# Minibinder substitutions against a Flammeovirga DUF4625 domain-containing protein

Target sequence: MKFTTQTIYTNVFRFFLVAISALTIASCSKENDEVTPEPVASIEITNLEDGDFINGAATFELQTAVSSLTGTIIEPKVSFTNDEGETTEFELIGKMPEIEGHVNVTLSAQVSGLEEGEYSVIASFQETGVTNSIVISEQINITVQNKDPRN

Starting binder: QSPQEQLAEYQRVQRQFKQKIKQNPDDYGVIHDAYRVLYHRAQNARLKGYIHQLYKRALRRAERLFERRQQQQ

Predicted structure:
Amino acid sequence: MKFTTQTIYTNVFRFFLVAISALTIASCSKENDEVTPEPVASIEITNLEDGDFINGAATFELQTAVSSLTGTIIEPKVSFTNDEGETTEFELIGKMPEIEGHVNVTLSAQVSGLEEGEYSVIASFQETGVTNSIVISEQINITVQNKDPRN
Amino acid sequence: QSPQEQLAEYQRVQRQFKQKIKQNPDDYGVIHDAYRVLYHRAQNARLKGYIHQLYKRALRRAERLFERRQQQQ
Repeated sequence: MKFTTQTIYTNVFRFFLVAISALTIASCSKENDEVTPEPVASIEITNLEDGDFINGAATFELQTAVSSLTGTIIEPKVSFTNDEGETTEFELIGKMPEIEGHVNVTLSAQVSGLEEGEYSVIASFQETGVTNSIVISEQINITVQNKDPRN
Repeated sequence: QSPQEQLAEYQRVQRQFKQKIKQNPDDYGVIHDAYRVLYHRAQNARLKGYIHQLYKRALRRAERLFERRQQQQ
């Protein structure tokens, strides 16, 4: 087995781009250098990307990675908004942390019953603390189509 | 600050980020510049963290686009 020239160039190029990005950050430097931002609460949709299709005739398990700084995760949900501005919400469910403090969990929603069409999708939760804050994911746009899942 | 105002801030920043990289989604320098401008402009740590999440996802997308282009050569 041998590595191709293209594989070697790709790995070297990828390393090179990371190094160039680090140098650019350093040269633009200063206050609040951006090498590692402070930890913050976050939520990311992990199994659906911008431009994806989901089957409206079946249940889709939408998965999220949730990071909470306080261990409280209030009203975790995913919202699907169609082109007419109508929003359908699905609860995110999973094993909740048994300890307080900074935790990471996977939560998922059983998405079903959506009409065909274009949707914008955002996952969110609320974190309690000194001041309540909403935490949201990147918004993605997806298409719902009805197909018999056995076909 | 109300949840509705926080949501509006996130949505505004996401639109600005996506608009800045739209024409060059596989250009790491453009993605980095968009991130730097928005990150330093952001008014709080939660918004800064959100911008950083947008940046990381954009870098992953750019890497996939670069790999596809190399496969086609």

All structures and binding effects here came from computation, not measurement.

## p.Gln14Ser + p.His40Ala

Placed in the starting design, p.Gln14Ser + p.His40Ala shifted predicted binding sharply for the worse. Binder Gln14, on helix 1, had rested against target Glu138 and Gln139, hydrogen-bonding to the latter's backbone, while His40 on helix 2 had bonded to target Glu34. The mutant could not be placed reliably, perhaps because the shorter side chains fell short of those partners.

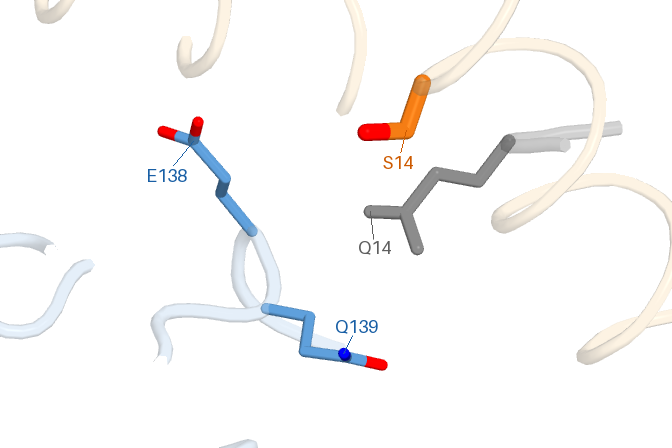
The p.Gln14Ser site, with the old side chain gray, the new one orange, and target Glu138 and Gln139 blue. Dashes in these pictures mark polar contacts in a single prediction; a bond that most other predictions lack is treated as absent in the text.

## p.Arg36Phe

Relative to the running best, still the starting design, p.Arg36Phe was predicted to bind worse. Binder Arg36, on helix 2, had only grazed target Glu34, and the mutant's position was uncertain. Losing a positive charge near that carboxylate may have mattered.

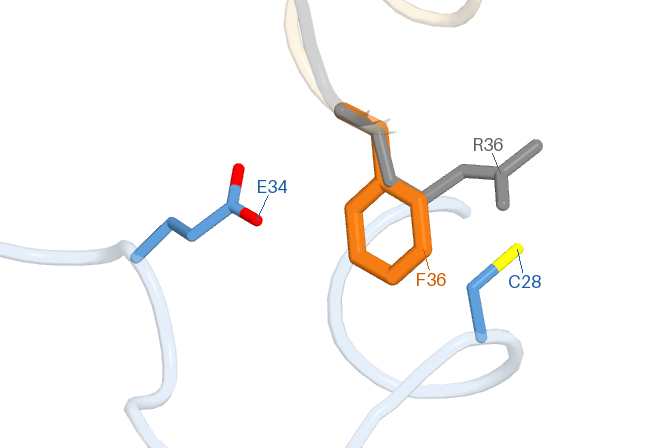
The p.Arg36Phe mutant overlaid on the earlier pose, with target Cys28 and Glu34.

## p.Pro3Trp + p.Lys18Gln

For p.Pro3Trp + p.Lys18Gln, expected binding was weaker than the running best's. On binder helix 1, Trp3 lay against target Ile134 and Ile136, where proline had only brushed Ile134. Binder Gln18 hydrogen-bonded to target Glu138 but lacked lysine's bond to the Gln139 backbone.

The binder moved, and its Gln11 gained a hydrogen bond to target Gln139. However, its Leu7 left target Ile136, and its Tyr39 and His52 left target Pro37. The losses apparently outweighed the gains.

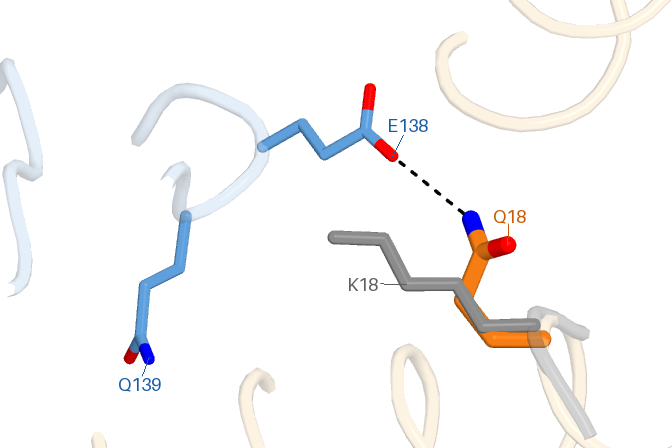
The p.Lys18Gln site beside target Glu138 and Gln139.

## p.Gln6Ser + p.Tyr35Asn

Adding p.Gln6Ser + p.Tyr35Asn to the running best shifted modelled binding very unfavorably. On binder helix 1, Gln6 had both leaned on target Ile134 and hydrogen-bonded to its backbone; on helix 2, Tyr35 had skimmed target Glu34. No dependable complex emerged. Serine may have been too short for the backbone bond, though neither substitution was tested alone.

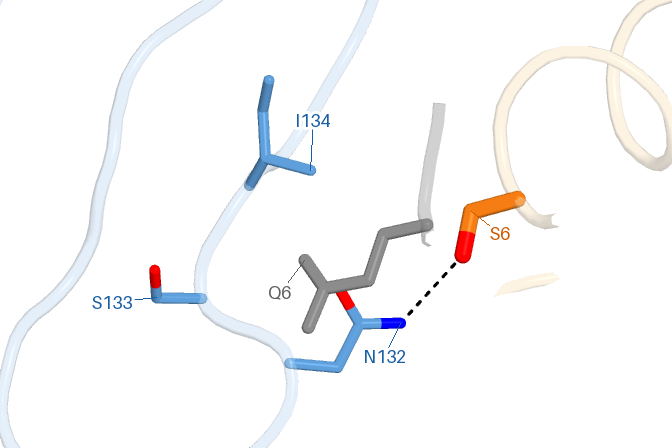
The p.Gln6Ser site with target Asn132, Ser133 and Ile134.

## p.Gln11Val + p.Tyr28Leu

Compared with the running best, p.Gln11Val + p.Tyr28Leu was predicted to bind far worse. Binder Gln11 (helix 1) had scarcely reached target Ile122, and binder Tyr28 (helix 2) had no consistent partner. The mutant had no trustworthy placement, and those sparse contacts did not explain why.

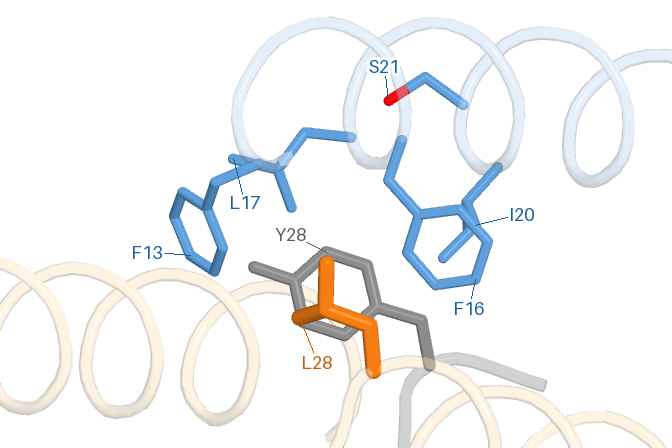
The p.Tyr28Leu site with target Phe13, Phe16, Leu17, Ile20 and Ser21.

## p.Arg36Tyr

For p.Arg36Tyr, binding was expected to be weaker than the running best's. As with phenylalanine, the bound arrangement was unresolved. Both aromatics removed the binder's charge near target Glu34, suggesting that a hydroxyl could not replace that attraction.

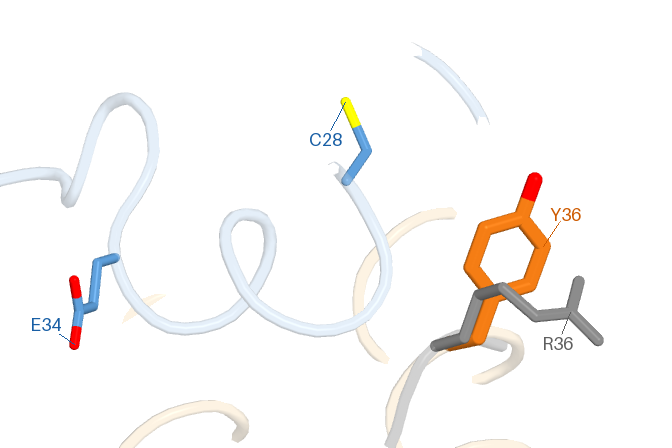
The p.Arg36Tyr site with target Cys28 and Glu34.

## p.Tyr10Ser + p.His40Ala

In the running best, p.Tyr10Ser + p.His40Ala caused a large drop in computed binding. Tyr10, on binder helix 1, had covered target Ile134 and Ile136 and hydrogen-bonded to the Ile134 backbone. The mutant lacked a credible placement. Serine probably could do neither job, but the binder also lost His40, the partner of target Glu34, so the blame could not be divided.

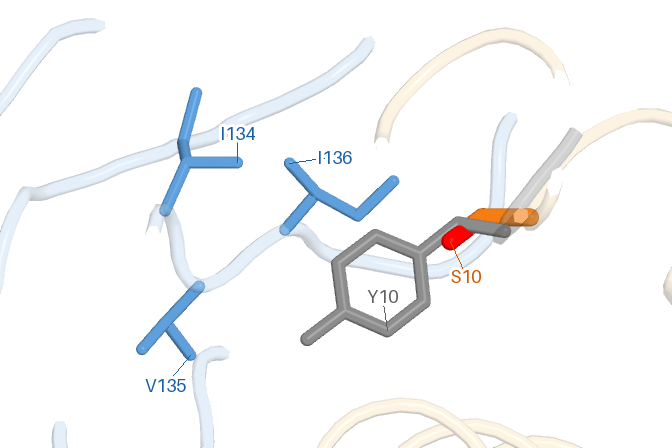
The p.Tyr10Ser site beside target Ile134, Val135 and Ile136.

## p.Tyr35Phe

Relative to the running best, p.Tyr35Phe was predicted to bind better. Without its hydroxyl, this helix 2 ring lost its faint contact with target Glu34 and had no stable partner. The binder repositioned, and its Gln53 gained a hydrogen bond to the backbone of target Ile43, so the benefit may have been indirect. This mutant became the running best.

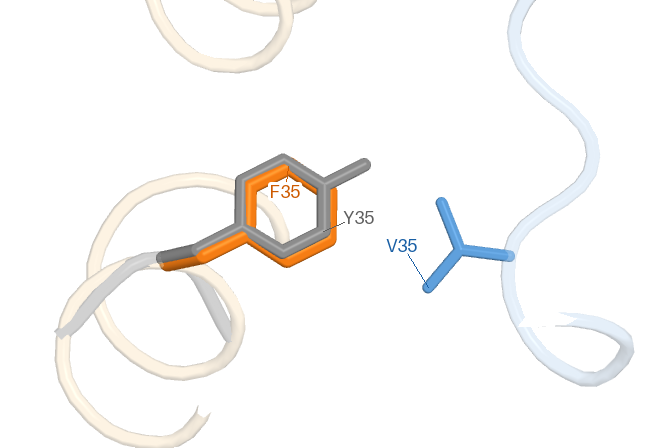
The p.Tyr35Phe site near target Val35, with the old binder overlaid on the new pose.

## p.Gly49Phe

For p.Gly49Phe, expected binding was much weaker than the running best's. Gly49, on binder helix 3, had just reached target Val40, whereas phenylalanine pressed against Val40 and Ser42. The binder shifted and its Arg60 gained a salt bridge to target Glu49, but its Tyr10 and Gln53 lost their hydrogen bonds to the target backbone. The added bulk plausibly displaced a better arrangement.

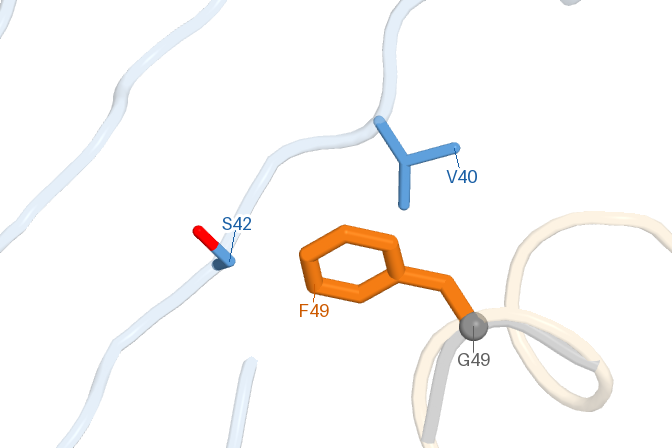
The p.Gly49Phe site with target Val40 and Ser42, the old binder overlaid on the new pose.

## p.Lys18Tyr + p.Gln70Leu

Introducing p.Lys18Tyr + p.Gln70Leu into the running best greatly weakened predicted binding. Binder Lys18 had formed a salt bridge with target Glu138 and a hydrogen bond to the Gln139 backbone, while Gln70 on helix 3 had no lasting contact. With no reliable model of the mutant complex, the lost lysine amine was only the likelier culprit.

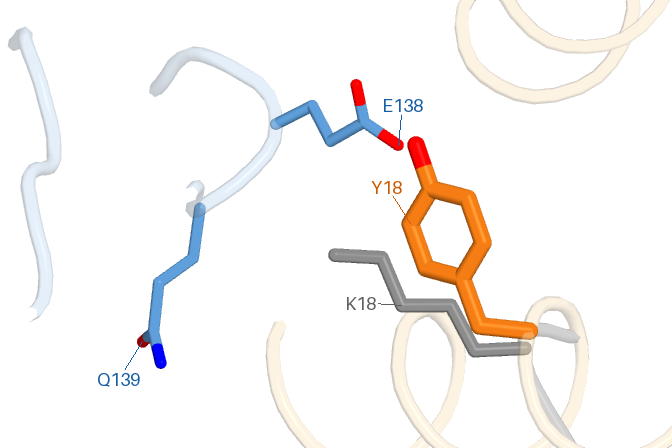
The p.Lys18Tyr substitution overlaid on the earlier pose, with target Glu138 and Gln139.

## p.Tyr50Val + p.Phe66Ser

Against the running best, p.Tyr50Val + p.Phe66Ser was computed to bind far worse. On binder helix 3, Tyr50 had lain across target Ile136 and Ser137, hydrogen-bonding to the serine's backbone; Phe66 had no regular target partner. No convincing placement resulted. Valine lacks tyrosine's reach and hydroxyl, though losing Phe66 might also have disturbed the binder's fold.

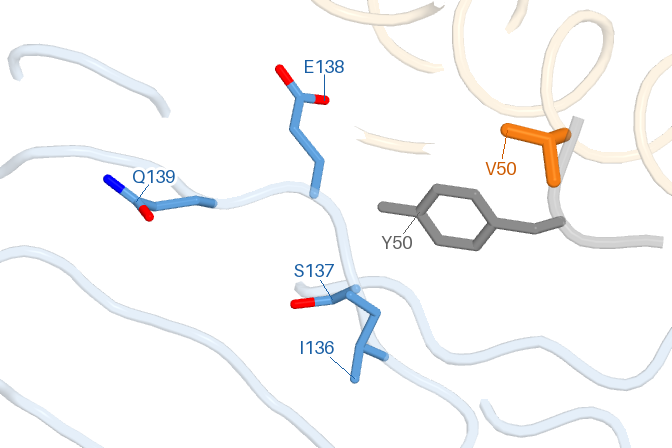
The p.Tyr50Val site along target Ile136 through Gln139.

## p.Gln19Glu + p.Tyr39Phe

For p.Gln19Glu + p.Tyr39Phe, expected binding was stronger than the running best's. Tyr39, on binder helix 2, had only brushed target Thr36 and Pro37. Phe39 settled onto target Val35 and Pro37 as the binder moved, plausibly because a nonpolar ring suited those loop side chains. Binder position 19, on helix 1, had no persistent contact either way, but its new charge could have contributed. Both substitutions were carried forward.

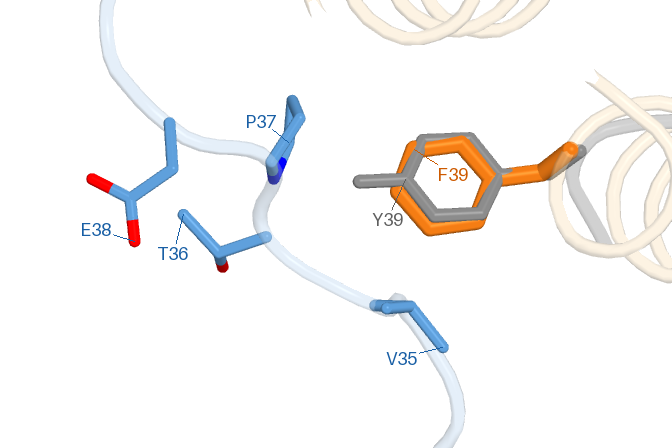
The p.Tyr39Phe site with target Val35, Thr36, Pro37 and Glu38.

## p.Phe35Val + p.His52Tyr

Placed in the running best, p.Phe35Val + p.His52Tyr shifted modelled binding steeply downward. Binder Phe35 had by then come to rest on target Val35, and His52 on helix 3 sat against target Pro37. The mutant's position was undetermined. Shrinking one side chain and enlarging the other may have spoiled the fit around this loop.

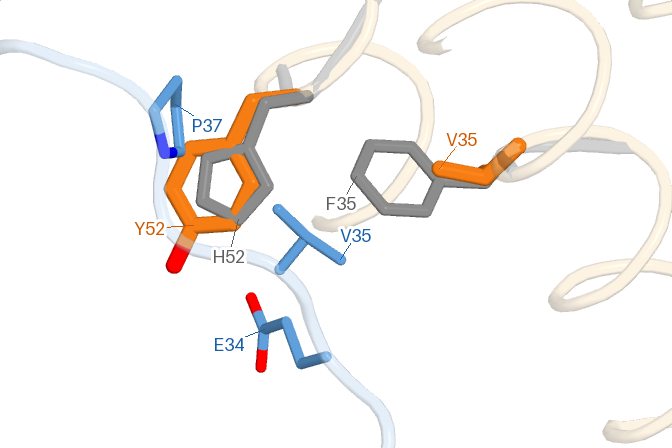
The p.Phe35Val + p.His52Tyr mutant overlaid on the earlier pose, with target Glu34, Val35 and Pro37.

## p.Arg64Ile

Relative to the running best, p.Arg64Ile was predicted to bind worse. Arg64, on binder helix 3, had formed a salt bridge with target Glu49, which isoleucine hardly touched. Binder Tyr50 gained contact with target Glu138, apparently too little to repay the lost charge pair.

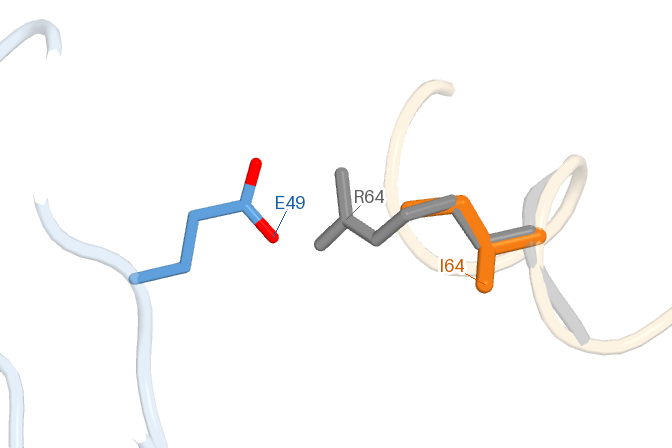
The p.Arg64Ile site near target Glu49, with the old binder overlaid on the new pose.

## p.Gln11Leu + p.Phe35Tyr

For p.Gln11Leu + p.Phe35Tyr, binding was expected to be stronger than the running best's. Binder Leu11 lightly touched target Ile122, Ile136 and Gln139, where glutamine had lacked a steady partner. Binder Tyr35 traded packing against target Val35 for a hydrogen bond to its backbone, and binder Phe39 gained contact with target Thr36.

Removing this same hydroxyl had helped earlier, so either its value depended on the surroundings or leucine supplied the gain. Both substitutions were kept.

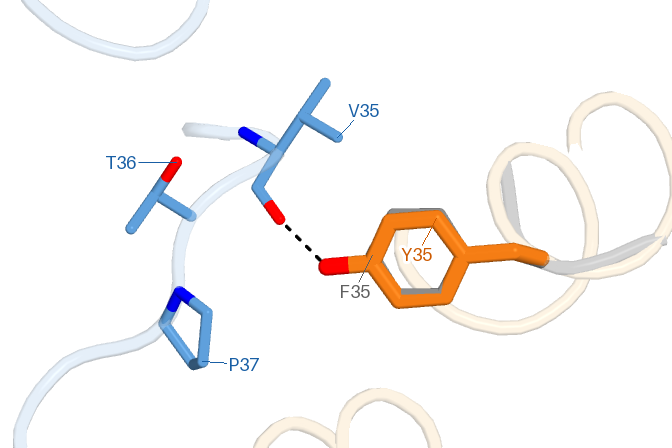
The p.Phe35Tyr site with target Val35, Thr36 and Pro37, the old binder overlaid on the new pose.

## p.Lys18Arg + p.Ile51Val

In the running best, p.Lys18Arg + p.Ile51Val shifted predicted binding very unfavorably. Binder Lys18 had engaged target Glu138 and the Gln139 backbone, whereas Ile51 on helix 3 had no sustained target contact. The mutant could not be positioned with confidence. Arginine kept the charge but may have fitted poorly, or valine may have loosened the binder's own packing.

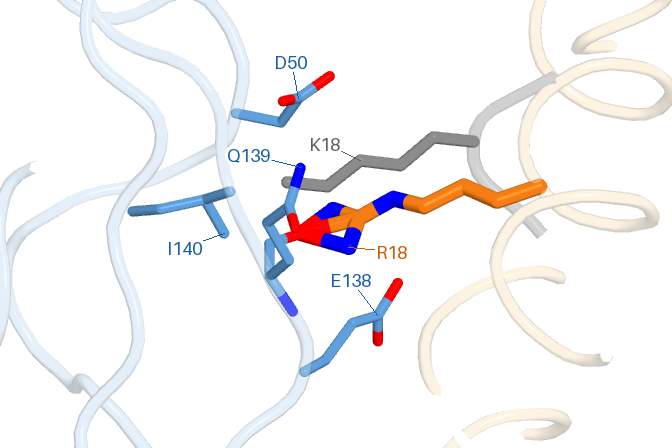
The p.Lys18Arg site with target Asp50, Glu138, Gln139 and Ile140.

## p.Gln11Leu + p.Gln19Glu + p.Tyr39Phe

The overall best carried these net substitutions, with binder position 35 back at tyrosine, and was predicted to bind far better than the start through a confidently modelled interface.

Its sequence: QSPQEQLAEYLRVQRQFKEKIKQNPDDYGVIHDAYRVLFHRAQNARLKGYIHQLYKRALRRAERLFERRQQQQ

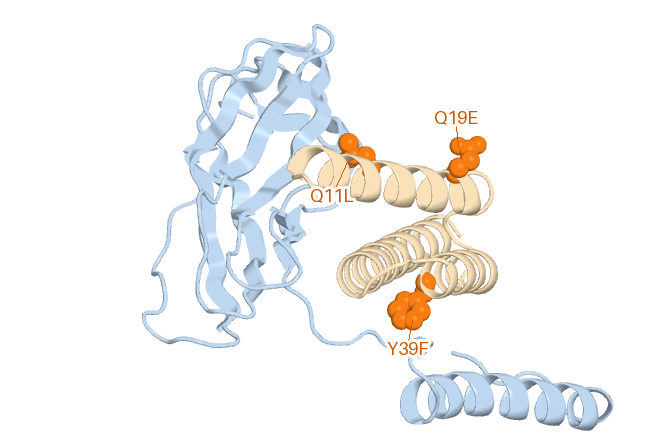
The whole complex, with the target pale blue, the binder pale orange and side chains differing from the start as orange spheres.

## What this target wants from a binder

The predictions favored side chains that both covered the target's Ile134 to Gln139 stretch and hydrogen-bonded to its backbone: binder Gln6, Tyr10, Gln14, Lys18 and Tyr50, with Leu7 adding nonpolar contact. They also favored positive charge on helix 3, where binder Arg57, Arg60 and Arg61 met the acidic patch of target Glu44, Glu49 and Glu138. The target's Glu34 to Pro37 loop suited rings, namely binder Phe39, His52 and either tyrosine or phenylalanine at 35.

They disfavored bulk at binder Gly49, aromatics replacing Arg36 and isoleucine replacing Arg64. Every mutant that shortened a backbone-bonding side chain along the Ile134 to Gln139 stretch or replaced binder Lys18, even with arginine, also had weaker predicted binding, although each carried a second substitution.